# Fitting a minibinder to a putative quinol monooxygenase

How can a small protein settle against a surface that mixes hydrocarbon with polar and charged groups? Covering a nonpolar side chain is generally favorable, but covering a polar one strips away water that needs replacing. This site on a putative quinol monooxygenase from Bacteroidota presents both kinds, spread over helices, loops and a strand, to a helical binder of 64 residues.

Target sequence: MNINLTAIIKSTEGNSDAMKALLLELLADSRKESACIQYDLHQDRENRNVFLFHEIWENQEGLDLHNSQPHIARFVSESVHIIDGPVIIHNTEKLA

Starting binder sequence: SESKLESLKKFLKNLKEEFSKSNGGSSEDFRKALASQAAYYASQASSEEEREEIIELFEEALEN

Computed backbone of the complex, before any changes:
């Protein structure tokens, strides 16, 4: 059963361009993972500090492996001073 | 859940390595990152037992 996630990341004021660059690097690395079916980045039109990933993973094992990748730890480290609050993740059921 | 806990252990090891290389190894930044990640991982626990195991791993990472 595929895993569908929506992750919401918010940058601190004045740091949206820096966050976007980090998120694009994370996206490029994440898309190389064999279990990654979809990894798309969106930016809110009105609040430019708000970013969303829409992700699809083959299964829970693939998602668990993703969370252990060095590029995840790198993102957490590099974003520590520009992230506004925790990443919010919704594990969703695709209804249509 | 065994896969999730093993993945978390690997993530914590990787995170500690990242902070020792960058930012001059600031323990304050490492603690900040751990706190935010602990909240995330605890919220994803499928049972109270798993949540306690997750919290224990984060507490160990803070002490070492």
């Amino acid at each position: 059963m595929n895993i569908n996630l929506t992750a919401i990341i918010k940058s601190t004021e004045g740091n949206s361009d820096a966050m976007k660059a980090l998120l694009l690097e994370l996206l490029a690395d994440s898309r190389k993972e064999s279990a990654c079916i979809q990894y798309d980045l969106h930016q809110d039109r009105e609040n430019r500090n708000v970013f969303l990933f829409h992700e699809i993973w083959e299964n829970q094992e693939g998602l668990d492996l993703h969370n252990s990748q060095p590029h995840i730890a790198r993102f957490v480290s590099e974003s520590v001073h520009i992230i506004d609050g925790p990443v919010i993740i919704h594990n969703t059921e695709k209804l249509a | 859940s065994e896969s999730k806990l093993e993945s978390l252990k690997k993530f914590l090891k990787n995170l500690k390595e990242e902070f020792s290389k960058s930012n001059g190894g600031s323990s304050e930044d490492f603690r900040k990152a751990l706190a935010s990640q602990a909240a995330y991982y605890a919220s994803q626990a499928s049972s109270e037992e798993e949540r306690e195991e997750i919290i224990e791993l984060f507490e160990e990472a803070l002490e070492n």

Every structure here, and every verdict on whether a mutation strengthens, weakens or maintains binding, comes from computation rather than measurement. Each design is compared with the parent sequence, meaning the best one found up to that point.

## Design 1: N14H+L15E

What happens when Asn14 and Leu15, neighbors in the binder's first helix, become histidine and glutamate?

Result: Predicted binding is far weaker, and the parent sequence stays. In the parent, Asn14 hydrogen-bonds to the backbone of target Ser68, and Leu15 rests against target Ala73 and Val76. The variant cannot be placed reliably on the target, so its contacts are unknown. Forcing a carboxylate onto a nonpolar patch is a plausible cause, though the two mutations cannot be judged separately.

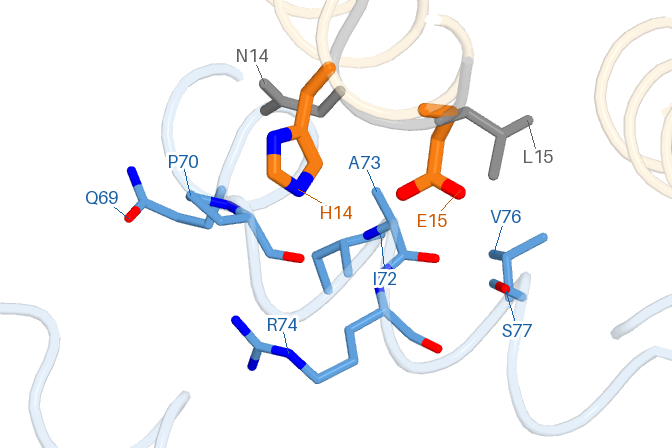
N14H+L15E is laid onto the parent's pose near target Pro70, Ala73 and Val76, with old side chains gray, new ones orange and target residues blue. Here and below, any dashes link polar atoms that lie close in one sampled model; some don't hold up in repeat predictions, and the text doesn't count them.

## Design 2: E18W

How does binding respond to a bulky tryptophan in place of Glu18, in the binder's first helix?

Result: It is predicted to be much weaker, so Glu18 remains. Both side chains lie against target Ala73 and Arg74, and binder Tyr40 even gains contact and a hydrogen bond with target Asn67. The loss may come from removing a negative charge beside the target's positive Arg74, although the parent shows no salt bridge there.

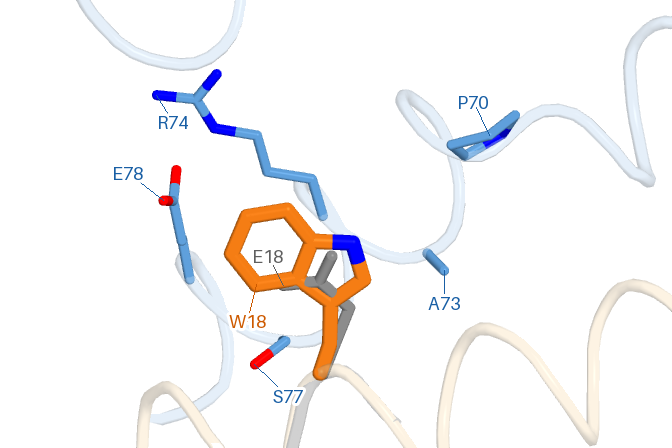
E18W is shown with target Ala73, Arg74 and Ser77.

## Design 3: S7A

What follows from removing the hydroxyl of Ser7, in the binder's first helix?

Result: Predicted binding is about the same, and the parent is kept. Ser7 touches target Asp64 and hydrogen-bonds to its backbone, while alanine retains only the touch. The bond may be worth little in competition with water, or alanine's preference for helices may offset its loss.

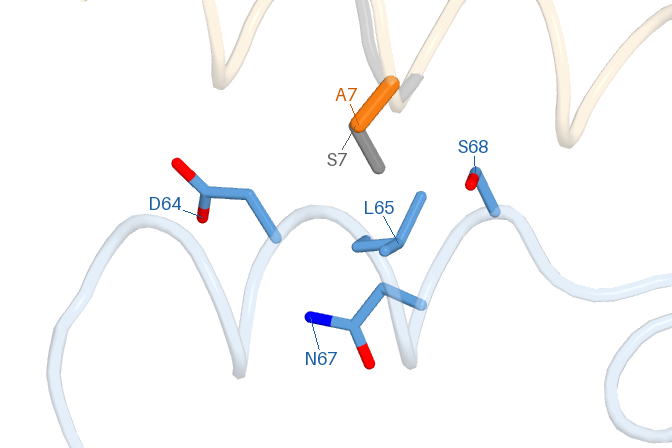
S7A appears beside target Asp64, Leu65, Asn67 and Ser68.

## Design 4: S3A

What does the same exchange do at Ser3, near the start of that binder helix?

Result: Modelled binding hardly changes, and the mutation is not adopted. Ser3 forms a hydrogen bond with target Asp64, whereas Ala3 has no lasting contact with the target. This bond, too, appears dispensable.

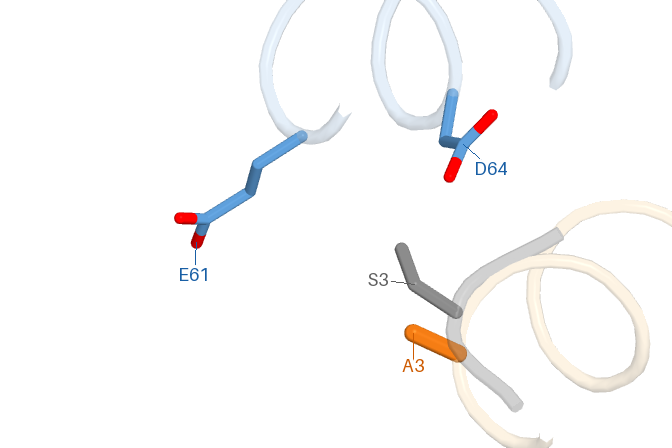
S3A is drawn with target Glu61 and Asp64.

## Design 5: E18D

Aspartate is one methylene shorter than glutamate. What is its effect at binder position 18?

Result: The prediction is weaker binding, so the parent stands. Asp18 hydrogen-bonds to the backbone of target Arg74 but gives up glutamate's packing against Ala73 and Arg74. Binder Leu15 also picks up contact with target Ser77. Since the charge is unchanged, the length of the side chain probably matters.

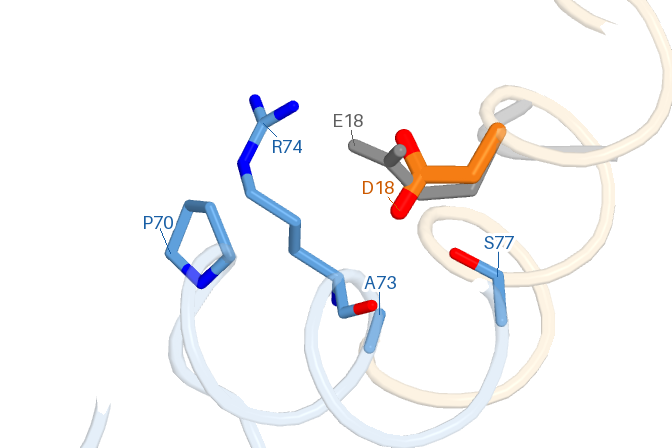
E18D is shown near target Pro70, Ala73 and Arg74.

## Design 6: K4R+K32R

What if Lys4 in the binder's first helix and Lys32 in its second both become arginine?

Result: Computed binding holds level, and neither mutation is carried forward. Arg4 settles against target Asp64, which Lys4 only grazes. Arg32 keeps lysine's contact with target Val80, but trades a hydrogen bond to that residue's backbone for one to target His81. With both charges preserved, these may be near-equivalent arrangements.

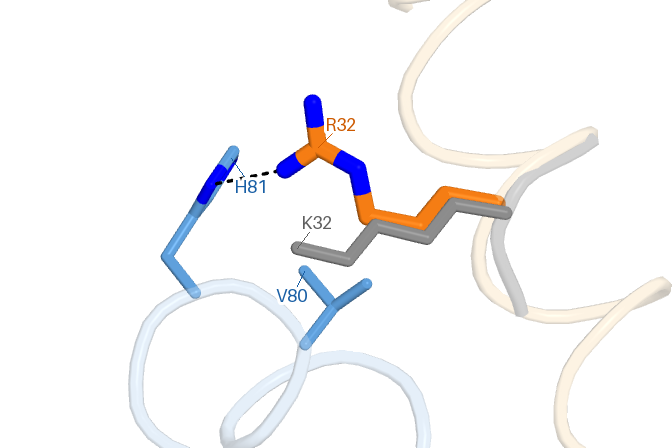
K32R is drawn beside target Val80 and His81.

## Design 7: Y41M

How does a flexible methionine compare with aromatic Tyr41, in the binder's second helix?

Result: Binding is predicted to be weaker, and tyrosine stays. Met41 leans on target Asn67, which Tyr41 scarcely reaches. Binder Lys4 also gains packing and a salt bridge with target Asp64, and binder Tyr40 a hydrogen bond to Asn67. These gains do not explain the decline; perhaps a rigid ring at position 41 helps support the binder's own structure.

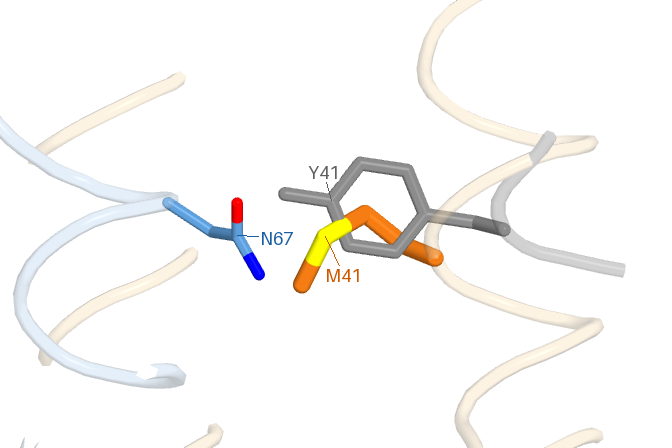
Y41M appears next to target Asn67.

## Design 8: S22E

What does a negative charge do at Ser22, in the loop after the binder's first helix?

Result: Predicted binding is essentially unchanged, leaving the parent in place. Serine's hydrogen bond to target Ser77 disappears, and Glu22 finds no stable partner on the target. A bond made from a potentially mobile loop may contribute little.

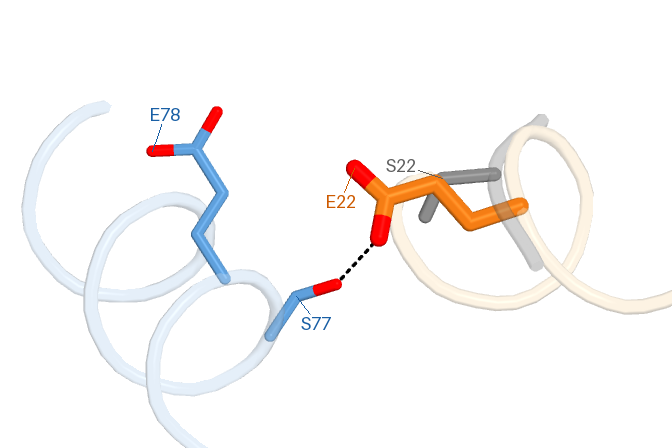
S22E is shown with target Ser77 and Glu78.

## Design 9: S36I

What happens when small, polar Ser36 in the binder's second helix becomes isoleucine?

Result: Predicted binding is stronger, and S36I enters the parent sequence. Ser36 makes no persistent contact with the target, but Ile36 reaches Pro86 in a target loop. Proline's ring offers a hydrocarbon surface, and covering it with a branched nonpolar side chain likely extends the hydrophobic interface.

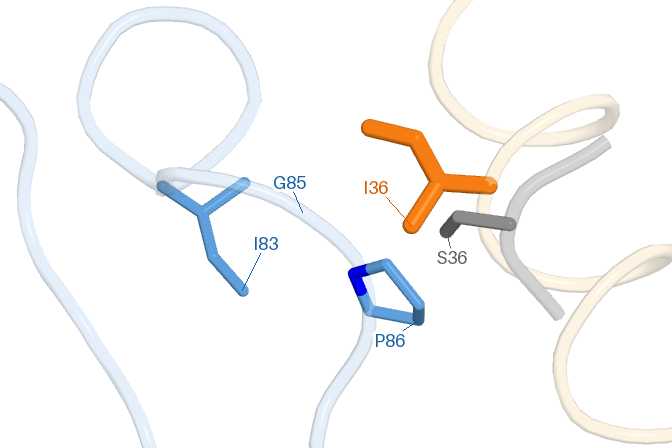
S36I is drawn with target Ile83, Gly85 and Pro86.

## Design 10: E18L

With Ile36 in place, how does helix-favoring leucine fare at binder position 18?

Result: Modelled binding becomes weaker, so Glu18 is retained. In this parent, glutamate touches target Ala73, Arg74 and Ser77, while leucine misses Ser77. Binder Phe19 loses target Val80 and binder Ile36 loses target Pro86, although binder Asp29 and Tyr40 gain contacts with target Val80 and Asn67, respectively. Losing the long, charged side chain may shift how the binder sits.

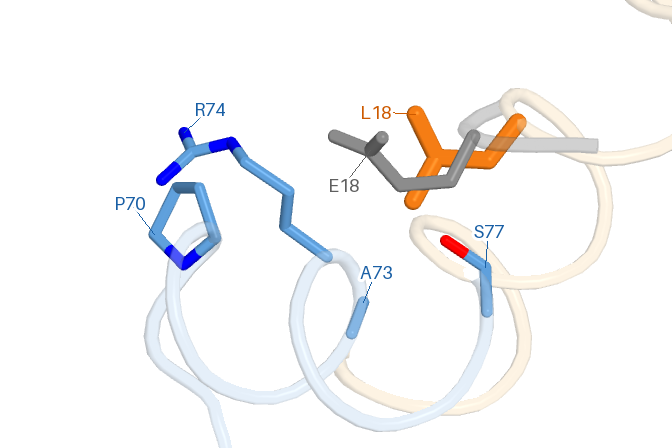
E18L appears near target Ala73, Arg74 and Ser77.

## Design 11: E18M+N23S

What comes of pairing methionine at binder position 18 with serine in place of Asn23, in the following loop?

Result: The pair gives weaker predicted binding and is set aside. Met18 keeps glutamate's contacts with target Ala73 and Arg74 but not Ser77, and binder Phe19 parts from target Val80. Neither residue at position 23 engages the target steadily. E18M is not isolated here, but the other substitutions at 18 make it the likelier cause: methionine offers length without charge.

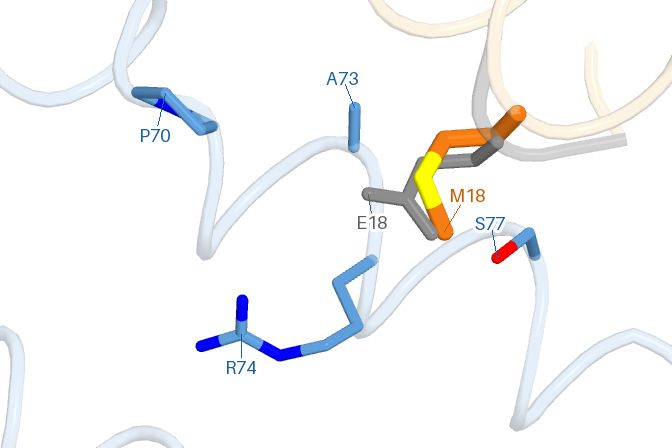
E18M is shown alongside target Ala73, Arg74 and Ser77.

## Design 12: S22K+Y41W

What if the binder takes lysine at loop position 22 and tryptophan at position 41 of its second helix?

Result: Computed binding is stronger, and both mutations join the parent sequence. Ser22 has no steady contact in the Ile36 parent, whereas Lys22 lies against target Ser77. Trp41 rests on target Asn67, which tyrosine only brushes. Binder Lys4 gains a salt bridge to target Asp64, and binder Tyr40 a hydrogen bond to Asn67.

The same gains at target Asp64 and Asn67 accompany weaker predicted binding in Y41M, so they are not a sufficient explanation. The larger ring, the lysine's reach or both could be responsible.

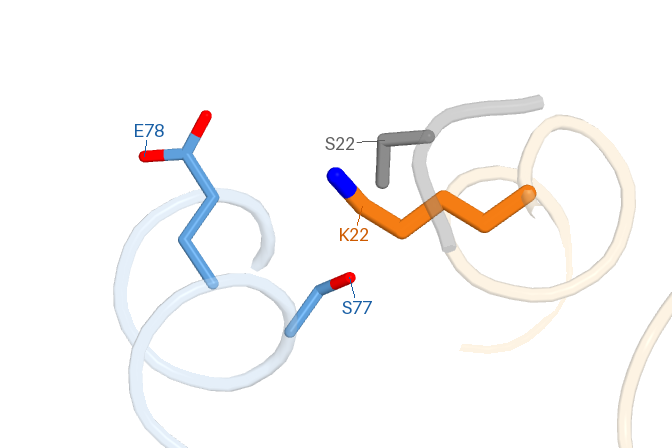
S22K is drawn near target Ser77 and Glu78.

## Design 13: A33P

What is the effect of proline at Ala33, in the binder's second helix?

Result: Predicted binding is far weaker, and alanine stays. Pro33 presses against target Val76 and Val80, which Ala33 only skims, and binder Asn14 gains contact with target Pro70. However, binder Phe11 loses target Val76, and binder Ser7 and Lys32 lose their hydrogen bonds to the target backbone at Asp64 and Val80. Proline lacks the amide hydrogen that helices rely on, so it probably distorts this one and unsettles the wider interface.

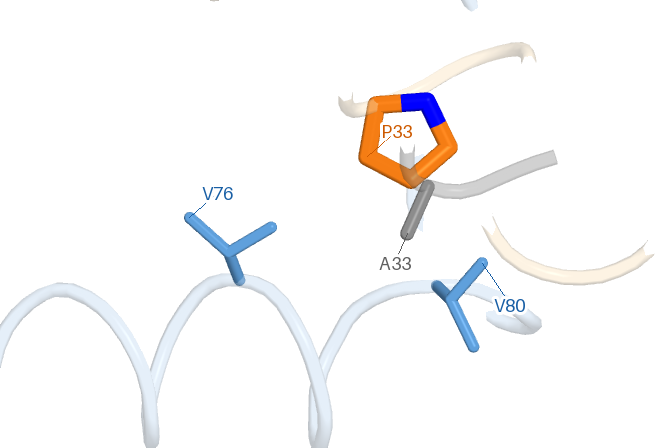
A33P appears with target Val76 and Val80.

## Design 14: Y40F

What follows from removing the hydroxyl of Tyr40, in the binder's second helix?

Result: The model gives stronger binding, making this the new parent sequence. Tyr40 hydrogen-bonds to target Asn67 and touches target Ile89; Phe40 gives up the bond and nestles against both Val87 and Ile89. The salt bridge from binder Lys4 to target Asp64 also goes, as does the hydrogen bond from binder Lys32 to the target's Val80 backbone. A better fit between a nonpolar ring and two aliphatic side chains seems to outweigh these losses.

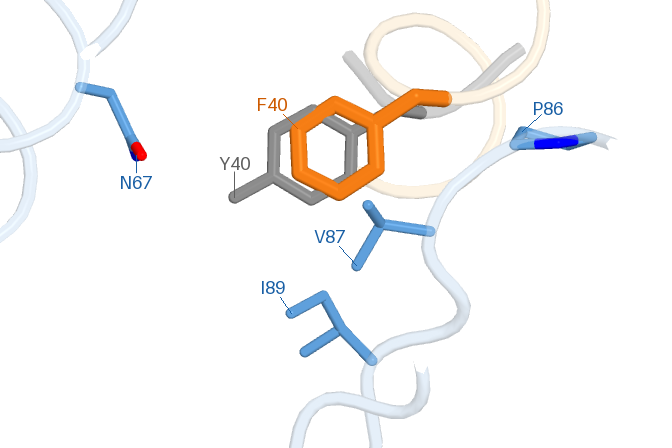
Y40F is shown among target Asn67, Pro86, Val87 and Ile89.

## Design 15: E49G

How does binding respond to glycine in place of Glu49, in the binder's third helix?

Result: No appreciable change is predicted, and the parent is kept. Neither residue makes sustained contact with the target, which probably explains the indifference. Glycine can destabilize a helix, but no such cost is evident in this outcome.

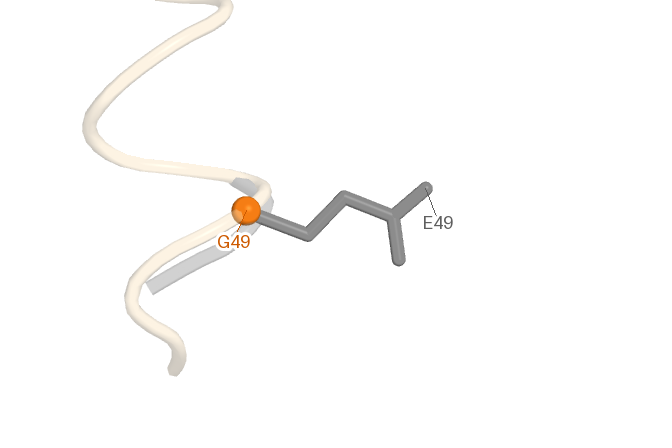
E49G is shown with no target residue close enough to draw.

## Design 16: S7A

What does alanine at binder position 7 do now that the parent has changed elsewhere?

Result: Predicted binding again stays about level, so Ser7 remains. Ala7 still touches target Asp64 without serine's hydrogen bond to its backbone, and binder Phe19 loses contact with target Val80. The same outcome in two parents suggests that the hydroxyl adds little.

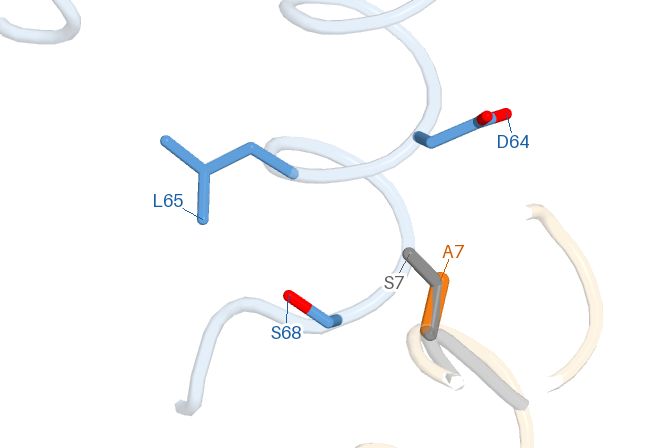
S7A is drawn with target Asp64, Leu65 and Ser68.

## Design 17: S3A

And what does alanine at binder position 3 do in this parent?

Result: Computed binding is much as before, and the parent stands. Serine's hydrogen bond to target Asp64 gives way to a glancing contact. Near the end of a helix, water may readily replace the lost partner.

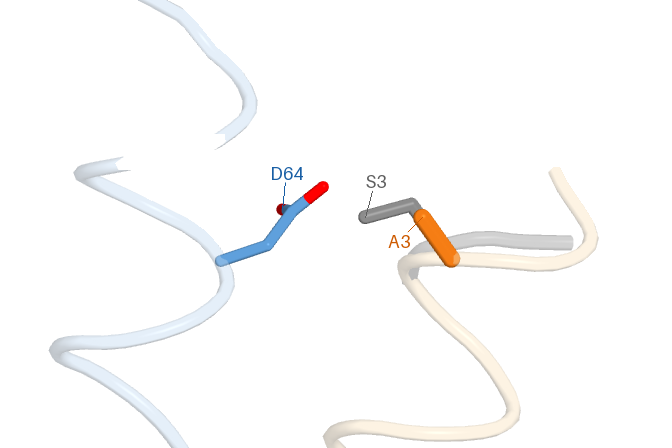
S3A appears beside target Asp64.

## The final sequence: S22K+S36I+Y40F+Y41W

Design 14 is the best overall, with a confidently modelled interface and far stronger predicted binding than the starting binder.

Final binder sequence: SESKLESLKKFLKNLKEEFSKKNGGSSEDFRKALAIQAAFWASQASSEEEREEIIELFEEALEN

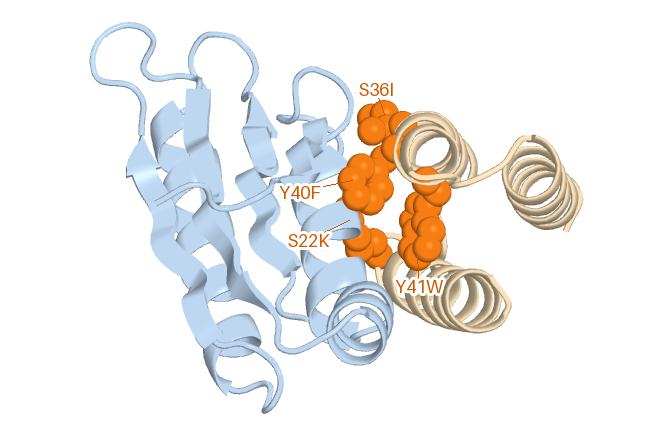
The whole final complex shows the target in pale blue and the binder in pale orange, with side chains that differ from the start as orange spheres.

## What does this target want from a binder?

The predictions favor nonpolar side chains over two target patches. Binder Phe11, Leu15 and Phe19 cover the helical patch of Ile72, Ala73, Val76 and Val80, flanked by binder Lys32 and Gln37; the case for these rests mainly on modelled contacts. At the target's Pro86, Val87 and Ile89, single mutations support a branched hydrocarbon at binder position 36 and a ring without a hydroxyl at 40. Binder Ala39 and Gln44 also touch this patch.

At binder position 18, the predictions prefer glutamate to every replacement tried, probably for its combination of length and negative charge beside target Arg74. Binder Lys22 and Trp41, facing target Ser77 and Asn67, are favored as a pair. The hydrogen bonds from binder Ser3 and Ser7 to target Asp64 each appear optional.

The predictions disfavor proline at binder position 33, methionine at 41 and N14H+L15E, which puts a charge where leucine covers nonpolar surface. Added contacts alone are a poor guide, since several designs gain them while predicted binding weakens.